The surface covered by this binder was a largely hydrophobic patch on a DUF7793 domain-containing protein from Saprospira grandis. It comprised a leucine-rich helical stretch, neighbouring strand and loop residues, and another helix bearing positive charges. The binder was a helical miniprotein of 69 residues. All structures and outcomes here were computed with a structural model, so they are plausible but untested.

Target sequence: MDCGHLSFIANSNIILLRIEANYYMEQADSLSVRKNLRILAAQKESPVYLLVDMRQIKGASAAGRKVFADKEEPLAEVCALWVKSPLSKLLGNFLLGINKPVFPAAVFKQKEKAIAWIQEQIKE

Starting binder: SMSREEFAMRLFFILIGMTVEELGDFLREYGIHGDKFEDLMNRIKNAGDEAELKKVVKEVVNAIIKKLQ

Structure prediction before any mutation:
């Protein structure tokens, strides 16, 4: 995928999506991410547990955003969003309160806190 | 036209990852300026902790939603 790289976090079922620097997500990119997440999670017979590194994302088109917001075909079972600054963390979490996904989602500045939060969601 | 939920999703991708300077440019481009704007930007720049920043972030987002729907 040109938009980023998918990998499992070591010794876990958590998938890391690292979005390419300055990449602008189009609909085809978002559809590719959803498809490949499902393929990877199926290898471990697991739901999609997702950590998104969006520290360098440029943006997403309306059609790309609709794929991520689709309530009938949810992107993930749990999703943590990793961002670079406290401003982005607070903006992101406030906006997630307005447009709540059908799955647990939260924004973190620290990778390790995002991973721990996902693991807590999985136990529930 | 656009629901509050759709607008929030659009704003999420526009604002996530912006620097303070880029946020200021965005607000000015959409007509948010004057004494209120300067107060908000100074508070963001000078926030001493996350609690202060959280209060300002709420005000900024609410101002954007009101202005730019």
């Amino acid at each position: 995928m040109d938009c980023g790289h998918l990998s499992f976090i070591a010794n876990s079922n958590i998938i890391l999506l690292r979005i390419e620097a300055n990449y602008y997500m189009e609909q085809a990119d978002s559809l590719s991410v959803r498809k490949n997440l499902r393929i990877l999670a199926a290898q471990k017979e697991s739901p999609v547990y997702l950590l998104v590194d969006m520290r360098q994302i440029k943006g997403a088109s309306a059609a790309g955003r609709k794929v991520f917001a689709d309530k009938e075909e949810p992107l993930a079972e749990v999703c943590a969003l990793w961002v670079k600054s406290p401003l982005s963390k607070l903006l992101g979490n406030f906006l997630l309160g307005i447009n709540k996904p059908v799955f647990p989602a939260a924004v973190f500045k620290q990778k390790e806190k995002a991973i721990a939060w996902i693991q807590e969601q999985i136990k529930e | 036209s656009m629901s509050r939920e759709e607008f929030a999703m659009r704003l999420f991708f526009i604002l996530i990852g912006m620097t303070v300077e880029e946020l200021g440019d965005f607000l000015r481009e959409y007509g948010i300026h004057g004494d209120k704007f300067e107060d908000l930007m100074n508070r963001i720049k000078n926030a001493g902790d996350e609690a202060e920043l959280k209060k300002v972030v709420k005000e900024v987002v609410n101002a954007i939603i009101k202005k730019l729907q």

At the start, binder helix 1 set Phe12 and Phe13 against the patch, while helix 4 lay along target Leu90, Leu91, Phe94 and Leu95. Each variant was made from, and compared with, the best binder so far, called the working design.

The first variant, A8L+M9Q, changed two neighbours on helix 1: Ala8, which rested against target Ile98, and Met9, which lay on target Arg65 and Ala69. It was predicted to strengthen binding greatly and became the working design. Leu8 reached target Asn99 as well as Ile98, Gln9 made only glancing contacts, and binder Glu5 gained a salt bridge to target Lys71, although binder Arg4 and Glu5 lost some packing. The larger leucine may have covered this edge of the patch better, but the two swaps were not separated.

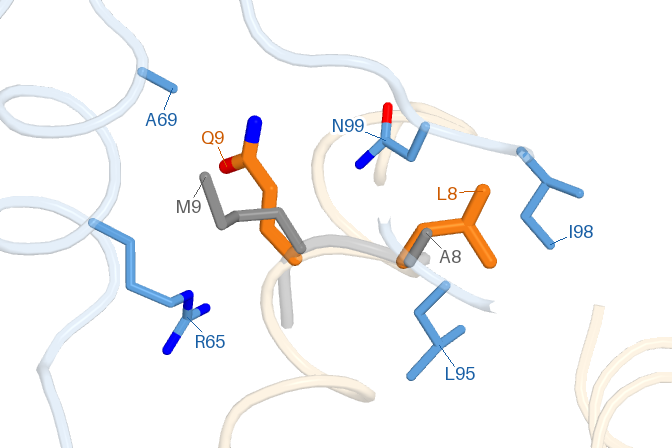
A8L+M9Q beside target Arg65, Ala69, Ile98 and Asn99, with old side chains gray, new ones orange and target residues blue. In every panel, a dashed line is a polar contact in that particular model; only those that persist from model to model count as bonds in the text.

In E6Q+Q9E, the outgoing Glu6 had brushed target Ala62 and Lys66, and Gln9 had grazed target Arg65, Ala69 and Asn99. By the model, this variant was far less likely to bind. It had no reliable placement on the target, leaving no contacts to explain why moving a negative charge along this basic helix cost so much.

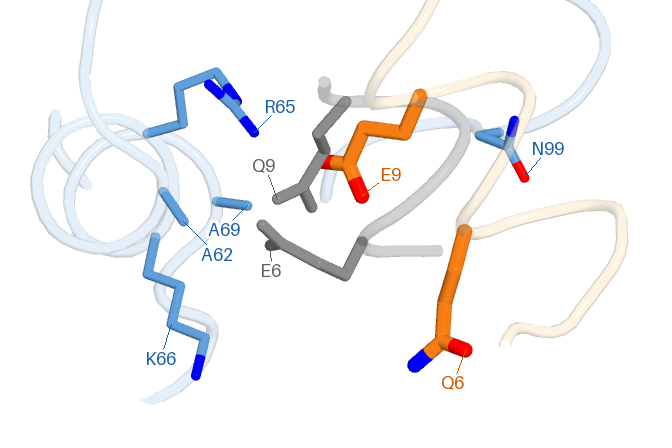
E6Q+Q9E near target Ala62, Arg65, Lys66, Ala69 and Asn99.

R4H+E6D replaced Arg4, in light contact with target Ile98, and shortened Glu6 beside target Ala62 and Lys66. The pair was expected to reduce affinity sharply. His4 found no lasting partner, Asp6 only skimmed target Arg65 and Lys66, and binder Phe12 lost its packing against target Met54. That distant loss may reflect a small shift of helix 1.

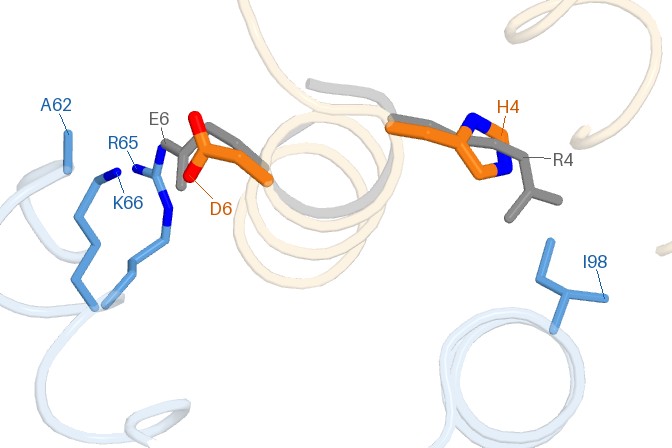
R4H+E6D with target Ala62, Arg65, Lys66 and Ile98.

E5H+E50N changed two glutamates: Glu5 paired with target Lys71 and made a backbone hydrogen bond to target Asn99, while Glu50 paired with target Lys89 and leaned on Leu90 next to it. The swaps were predicted to destabilize the complex severely, and no dependable binding mode emerged. Giving up both salt bridges at once was a plausible cause.

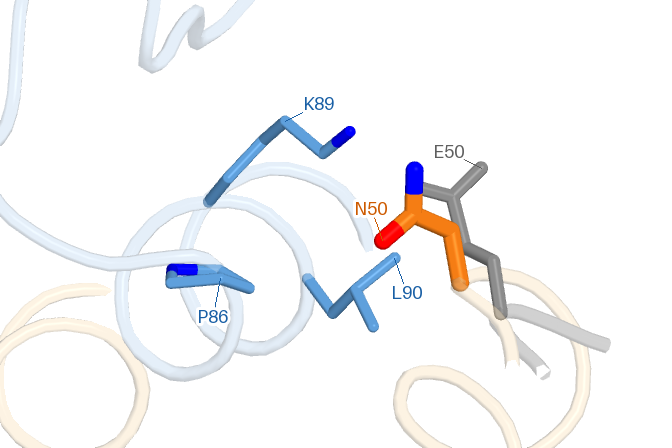
E50N, overlaid on the earlier design's pose, by target Pro86, Lys89 and Leu90.

Next came F12W+V20Q. Binder Phe12 sat among target Met54, Leu81, Gly92, Leu95, Leu96 and Val107, whereas Val20, on helix 2, just reached target Leu87. Binding was predicted to weaken greatly, and the binder's position became uncertain. A pocket that suited a phenyl ring may have lacked room for an indole, though the polar Gln20 could also have contributed.

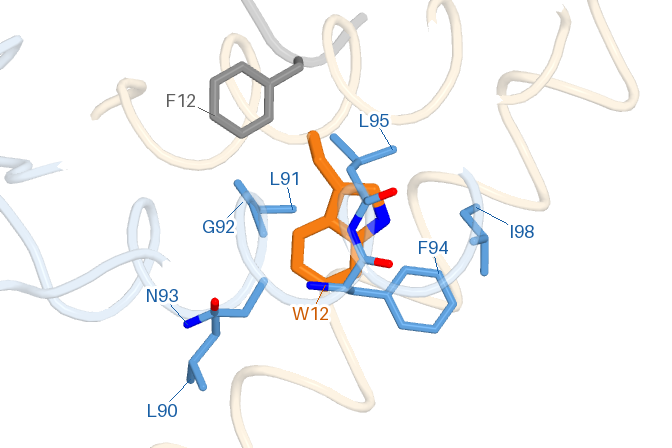
F12W, superimposed on the earlier design's pose, among target Leu91, Gly92, Phe94 and Leu95.

Q9E+V57F altered Gln9, loosely set by target Arg65, and Val57, which held helix 4 against target Leu90 and Leu91. The model made this variant much less likely to bind and could not place it with confidence. Phenylalanine may have crowded the closely packed helices, but Glu9 was also suspect, having now appeared in two disfavoured variants.

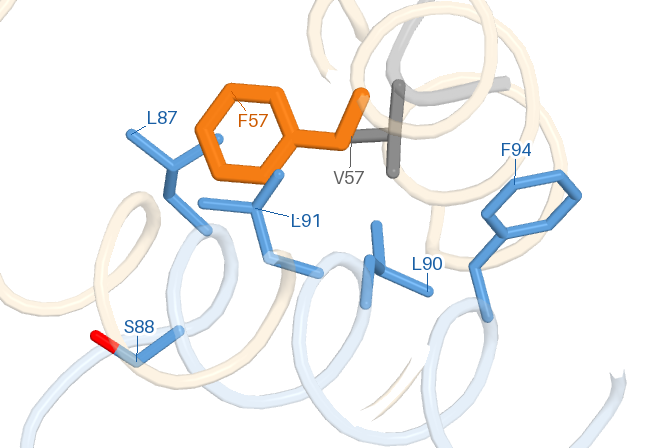
V57F, laid onto the earlier design's pose, facing target Leu87, Leu90, Leu91 and Phe94.

E5Y+F12Q exchanged Glu5, the partner of target Lys71 and Asn99, and Phe12, the occupant of the hydrophobic pocket. The combination was expected to reduce affinity steeply, and it gave no trustworthy arrangement of the two chains. Glutamine probably suited the pocket poorly, since burying an amide without hydrogen-bond partners is costly, although tyrosine also removed the charge at position 5.

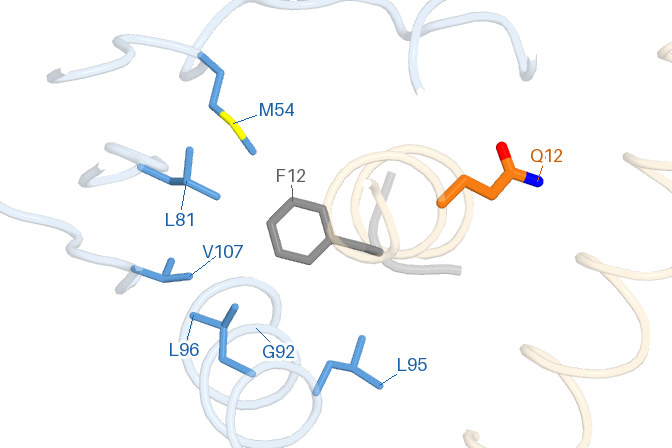
F12Q amid target Met54, Leu81, Gly92, Leu95, Leu96 and Val107.

T19I+L53I put isoleucine in place of Thr19, a loop residue grazing target Leu87, and Leu53, which lay against target Leu90. The complex was predicted to be strongly destabilized, with its geometry left unresolved. Isoleucine branches closer to the backbone than leucine and might have fitted helix 4 less well, but there were no contacts to confirm this.

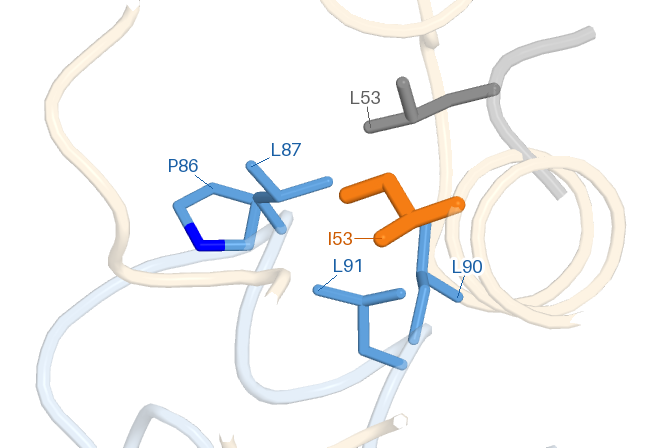
L53I, overlaid on the earlier design's pose, with target Pro86, Leu87, Leu90 and Leu91.

E5H+H33D changed Glu5, with its links to target Lys71 and Asn99, and His33, a loop residue with no consistent target contact. This variant was more likely to bind, by the model, and took over as the working design. His5 gave up the salt bridge but kept the backbone hydrogen bond and packed against target Asn99. Binder Gln9 also settled onto target Arg65 and hydrogen-bonded to its backbone. These gains may have outweighed the lost ion pair, though an indirect effect of Asp33 remained possible. In hindsight, E50N looked the likelier liability in E5H+E50N.

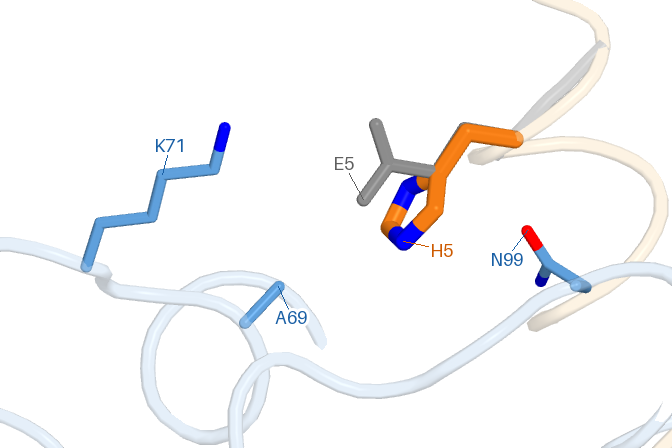
E5H alongside target Ala69, Lys71 and Asn99.

In R10K+I65E, the original Arg10 lay against target Arg65 despite their like charges, and binder Ile65 lightly touched target Ile98. The swaps were predicted to weaken binding markedly, and no convincing docked structure resulted. Lysine kept the repulsive charge without arginine's flat, stackable guanidinium group, while glutamate brought charge near a hydrophobic residue; either could have been responsible.

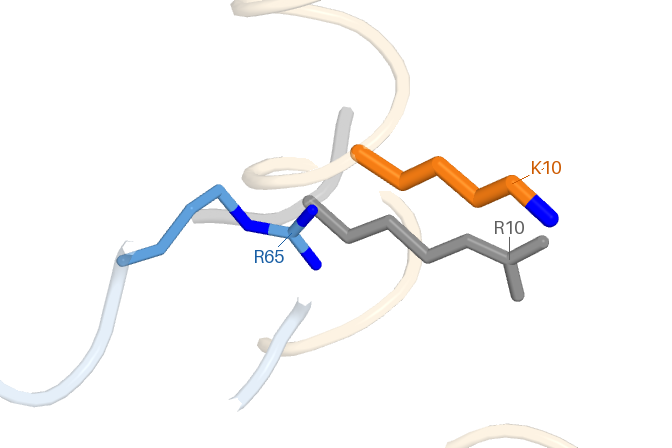
R10K next to target Arg65.

Q9N+I65V trimmed a carbon from both Gln9, now bonded to the backbone of target Arg65, and binder Ile65, at the fringe of target Ile98. Affinity was expected to be greatly reduced. Asn9 lost the hydrogen bond and only brushed target Arg65, Ala69 and Asn99, and Val65 had no persistent contact. The shorter side chains probably lacked the necessary reach.

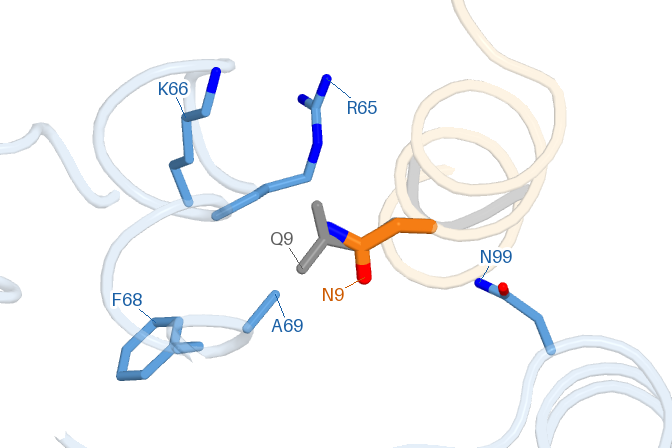
Q9N with target Arg65, Lys66, Phe68, Ala69 and Asn99.

G17A+L53Q involved Gly17, in the loop after helix 1 and faintly touching target Lys84 and Ser88, and Leu53, resting on target Pro86 and Leu90. By the model, the result was far less likely to bind, with no well-defined position on the target. Glutamine may have spoiled a hydrophobic contact, or alanine may have restricted the loop.

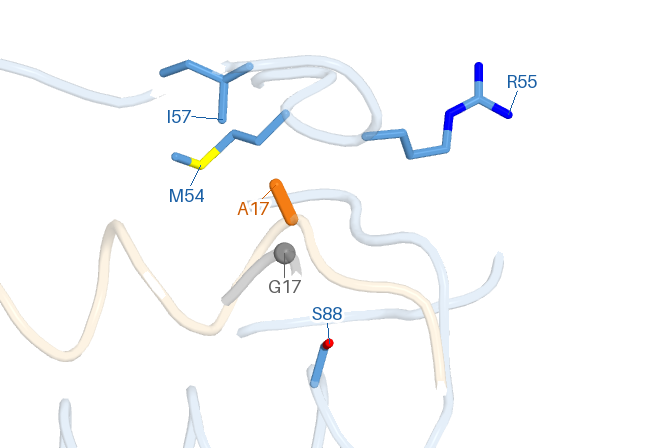
G17A near target Met54, Arg55, Ile57 and Ser88.

L23M+E50Q replaced Leu23, which just reached target Leu87 from helix 2, and Glu50, the salt-bridge partner of target Lys89. It was predicted to destabilize the complex substantially. Met23 nevertheless packed against target Leu87 and Leu91, binder Leu11 and Ile44 gained hydrophobic contacts, and binder Ile16 traded target Ser88 for Met54. Gln50, however, kept only a slight touch on target Leu90. Taken with E50N, this suggested that the charge at position 50 mattered more than the added packing, though neither swap was tested alone.

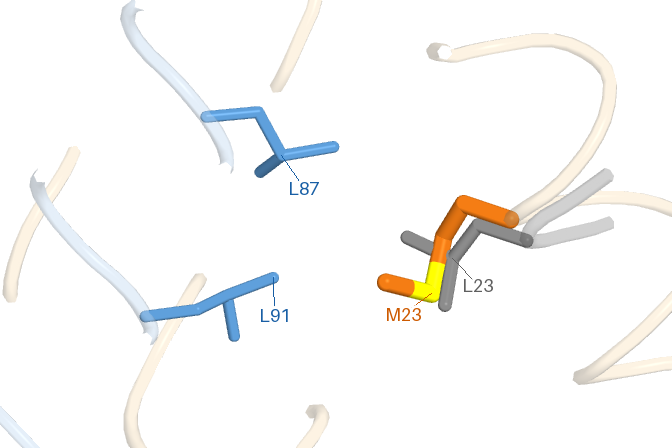
L23M beside target Leu87 and Leu91.

F12M+K54W changed Phe12, in its pocket by target Leu81, Leu95 and Leu96, and Lys54, which lay across target Leu90. A large weakening of binding was predicted, and the binder could not be positioned reliably. Flexible methionine may have filled the pocket less well than a rigid ring, and the bulk of Trp54 may have disturbed helix 4.

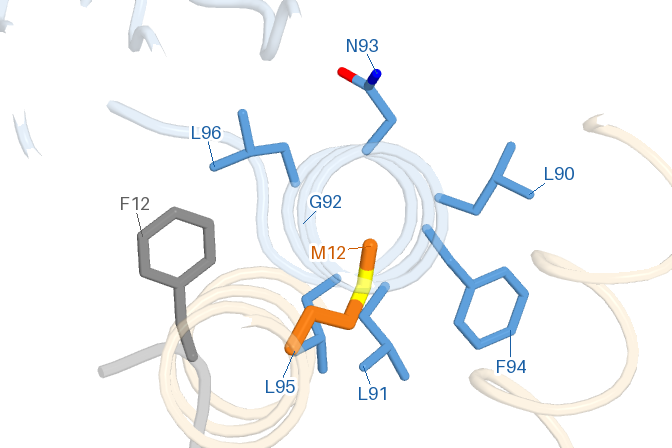
F12M, superimposed on the earlier design's pose, among target Leu91, Gly92, Leu95 and Leu96.

G17N+Y30L swapped Gly17, with its faint contacts to target Lys84 and Ser88, and Tyr30, a helix 2 residue with no regular partner on the target. The pair was expected to enhance affinity and was carried forward into the working design. Asn17 hydrogen-bonded to the backbone of target Met54 and Ile57, and binder Ile16 gained packing against the same methionine. The amide probably tied the binder's loop to the target's, though Leu30 could have helped through the fold.

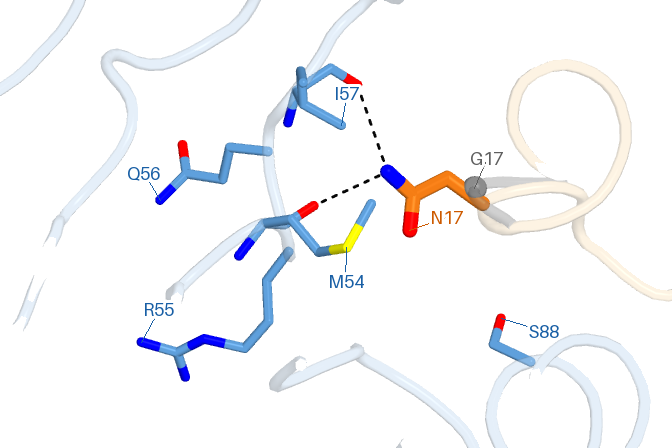
G17N with target Met54, Arg55, Gln56, Ile57 and Ser88.

L8A+N17G restored two starting residues, replacing Leu8, on target Ile98 and Asn99, and Asn17, bonded to the target loop. The model judged it much less likely to bind. Ala8 retained both of leucine's partners, but Gly17 lost the loop hydrogen bonds. Binder His5 shifted its hydrogen bonding from target Asn99 to the backbone of Ile98, and binder Arg4 and Leu11 gained packing. The contacts pointed mainly to the loss of Asn17, without excluding a role for Leu8.

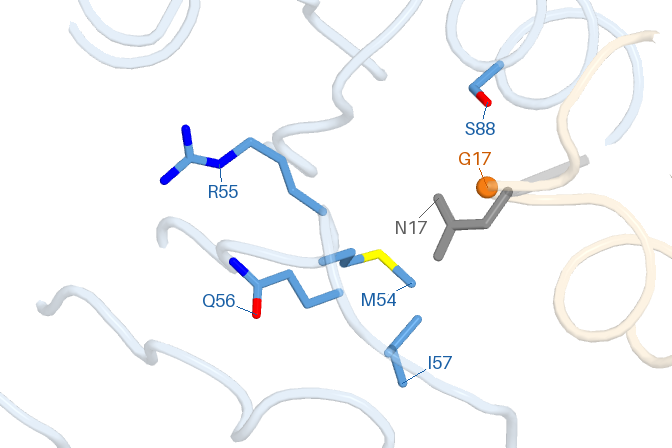
N17G by target Met54, Arg55, Gln56, Ile57 and Ser88.

N17D+M18D substituted aspartate for Asn17, the partner of target Met54 and Ile57, and for Met18, which skimmed target Leu87 and Ser88. This was predicted to destabilize the complex heavily, leaving no credible bound geometry. Aspartate cannot donate side-chain hydrogen bonds as asparagine does, and adjacent negative charges were probably costly beside a hydrophobic surface.

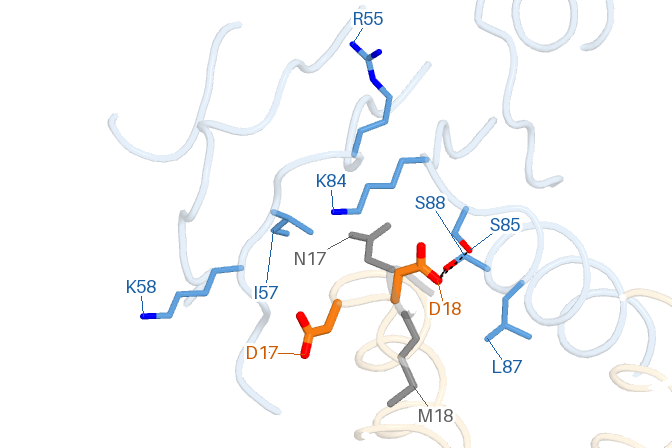
N17D+M18D near target Arg55, Ile57, Lys84, Leu87 and Ser88.

The best design overall was therefore the one produced by G17N+Y30L. It carried E5H+A8L+M9Q+G17N+Y30L+H33D, had a confidently modelled interface, and was far more likely to bind than the start, by the model.

Final binder: SMSRHEFLQRLFFILINMTVEELGDFLRELGIDGDKFEDLMNRIKNAGDEAELKKVVKEVVNAIIKKLQ

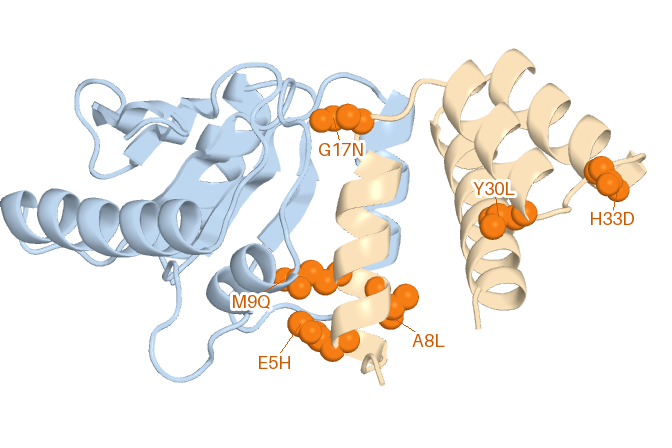
The whole final complex, with the target pale blue, the binder pale orange and side chains that differ from the start as orange spheres.

For this target, the predictions favoured a hydrophobic centre. On the binder, that meant phenylalanine at 12 for the pocket, Phe13 against target Ala60, Arg65 and Phe68, and aliphatic side chains at 8, 15 and 16. Binder Leu53, Val57 and Val61 covered the target's leucine-rich stretch, flanked by binder Lys54 and Lys58. Around the rim, the predictions preferred polar groups of particular reach and chemistry: histidine at 5 beside target Asn99, glutamine at 9 and asparagine at 17 for hydrogen bonds to the target backbone, and glutamate at 50 for target Lys89.

They disfavoured variants that replaced Phe12, shortened or charged Gln9, removed the amide at 17, neutralized Glu50, reshaped Leu53 or enlarged Val57. Because swaps always came in pairs, each of these preferences remained an inference, best supported where different variants agreed, as at binder positions 9, 12, 17 and 50.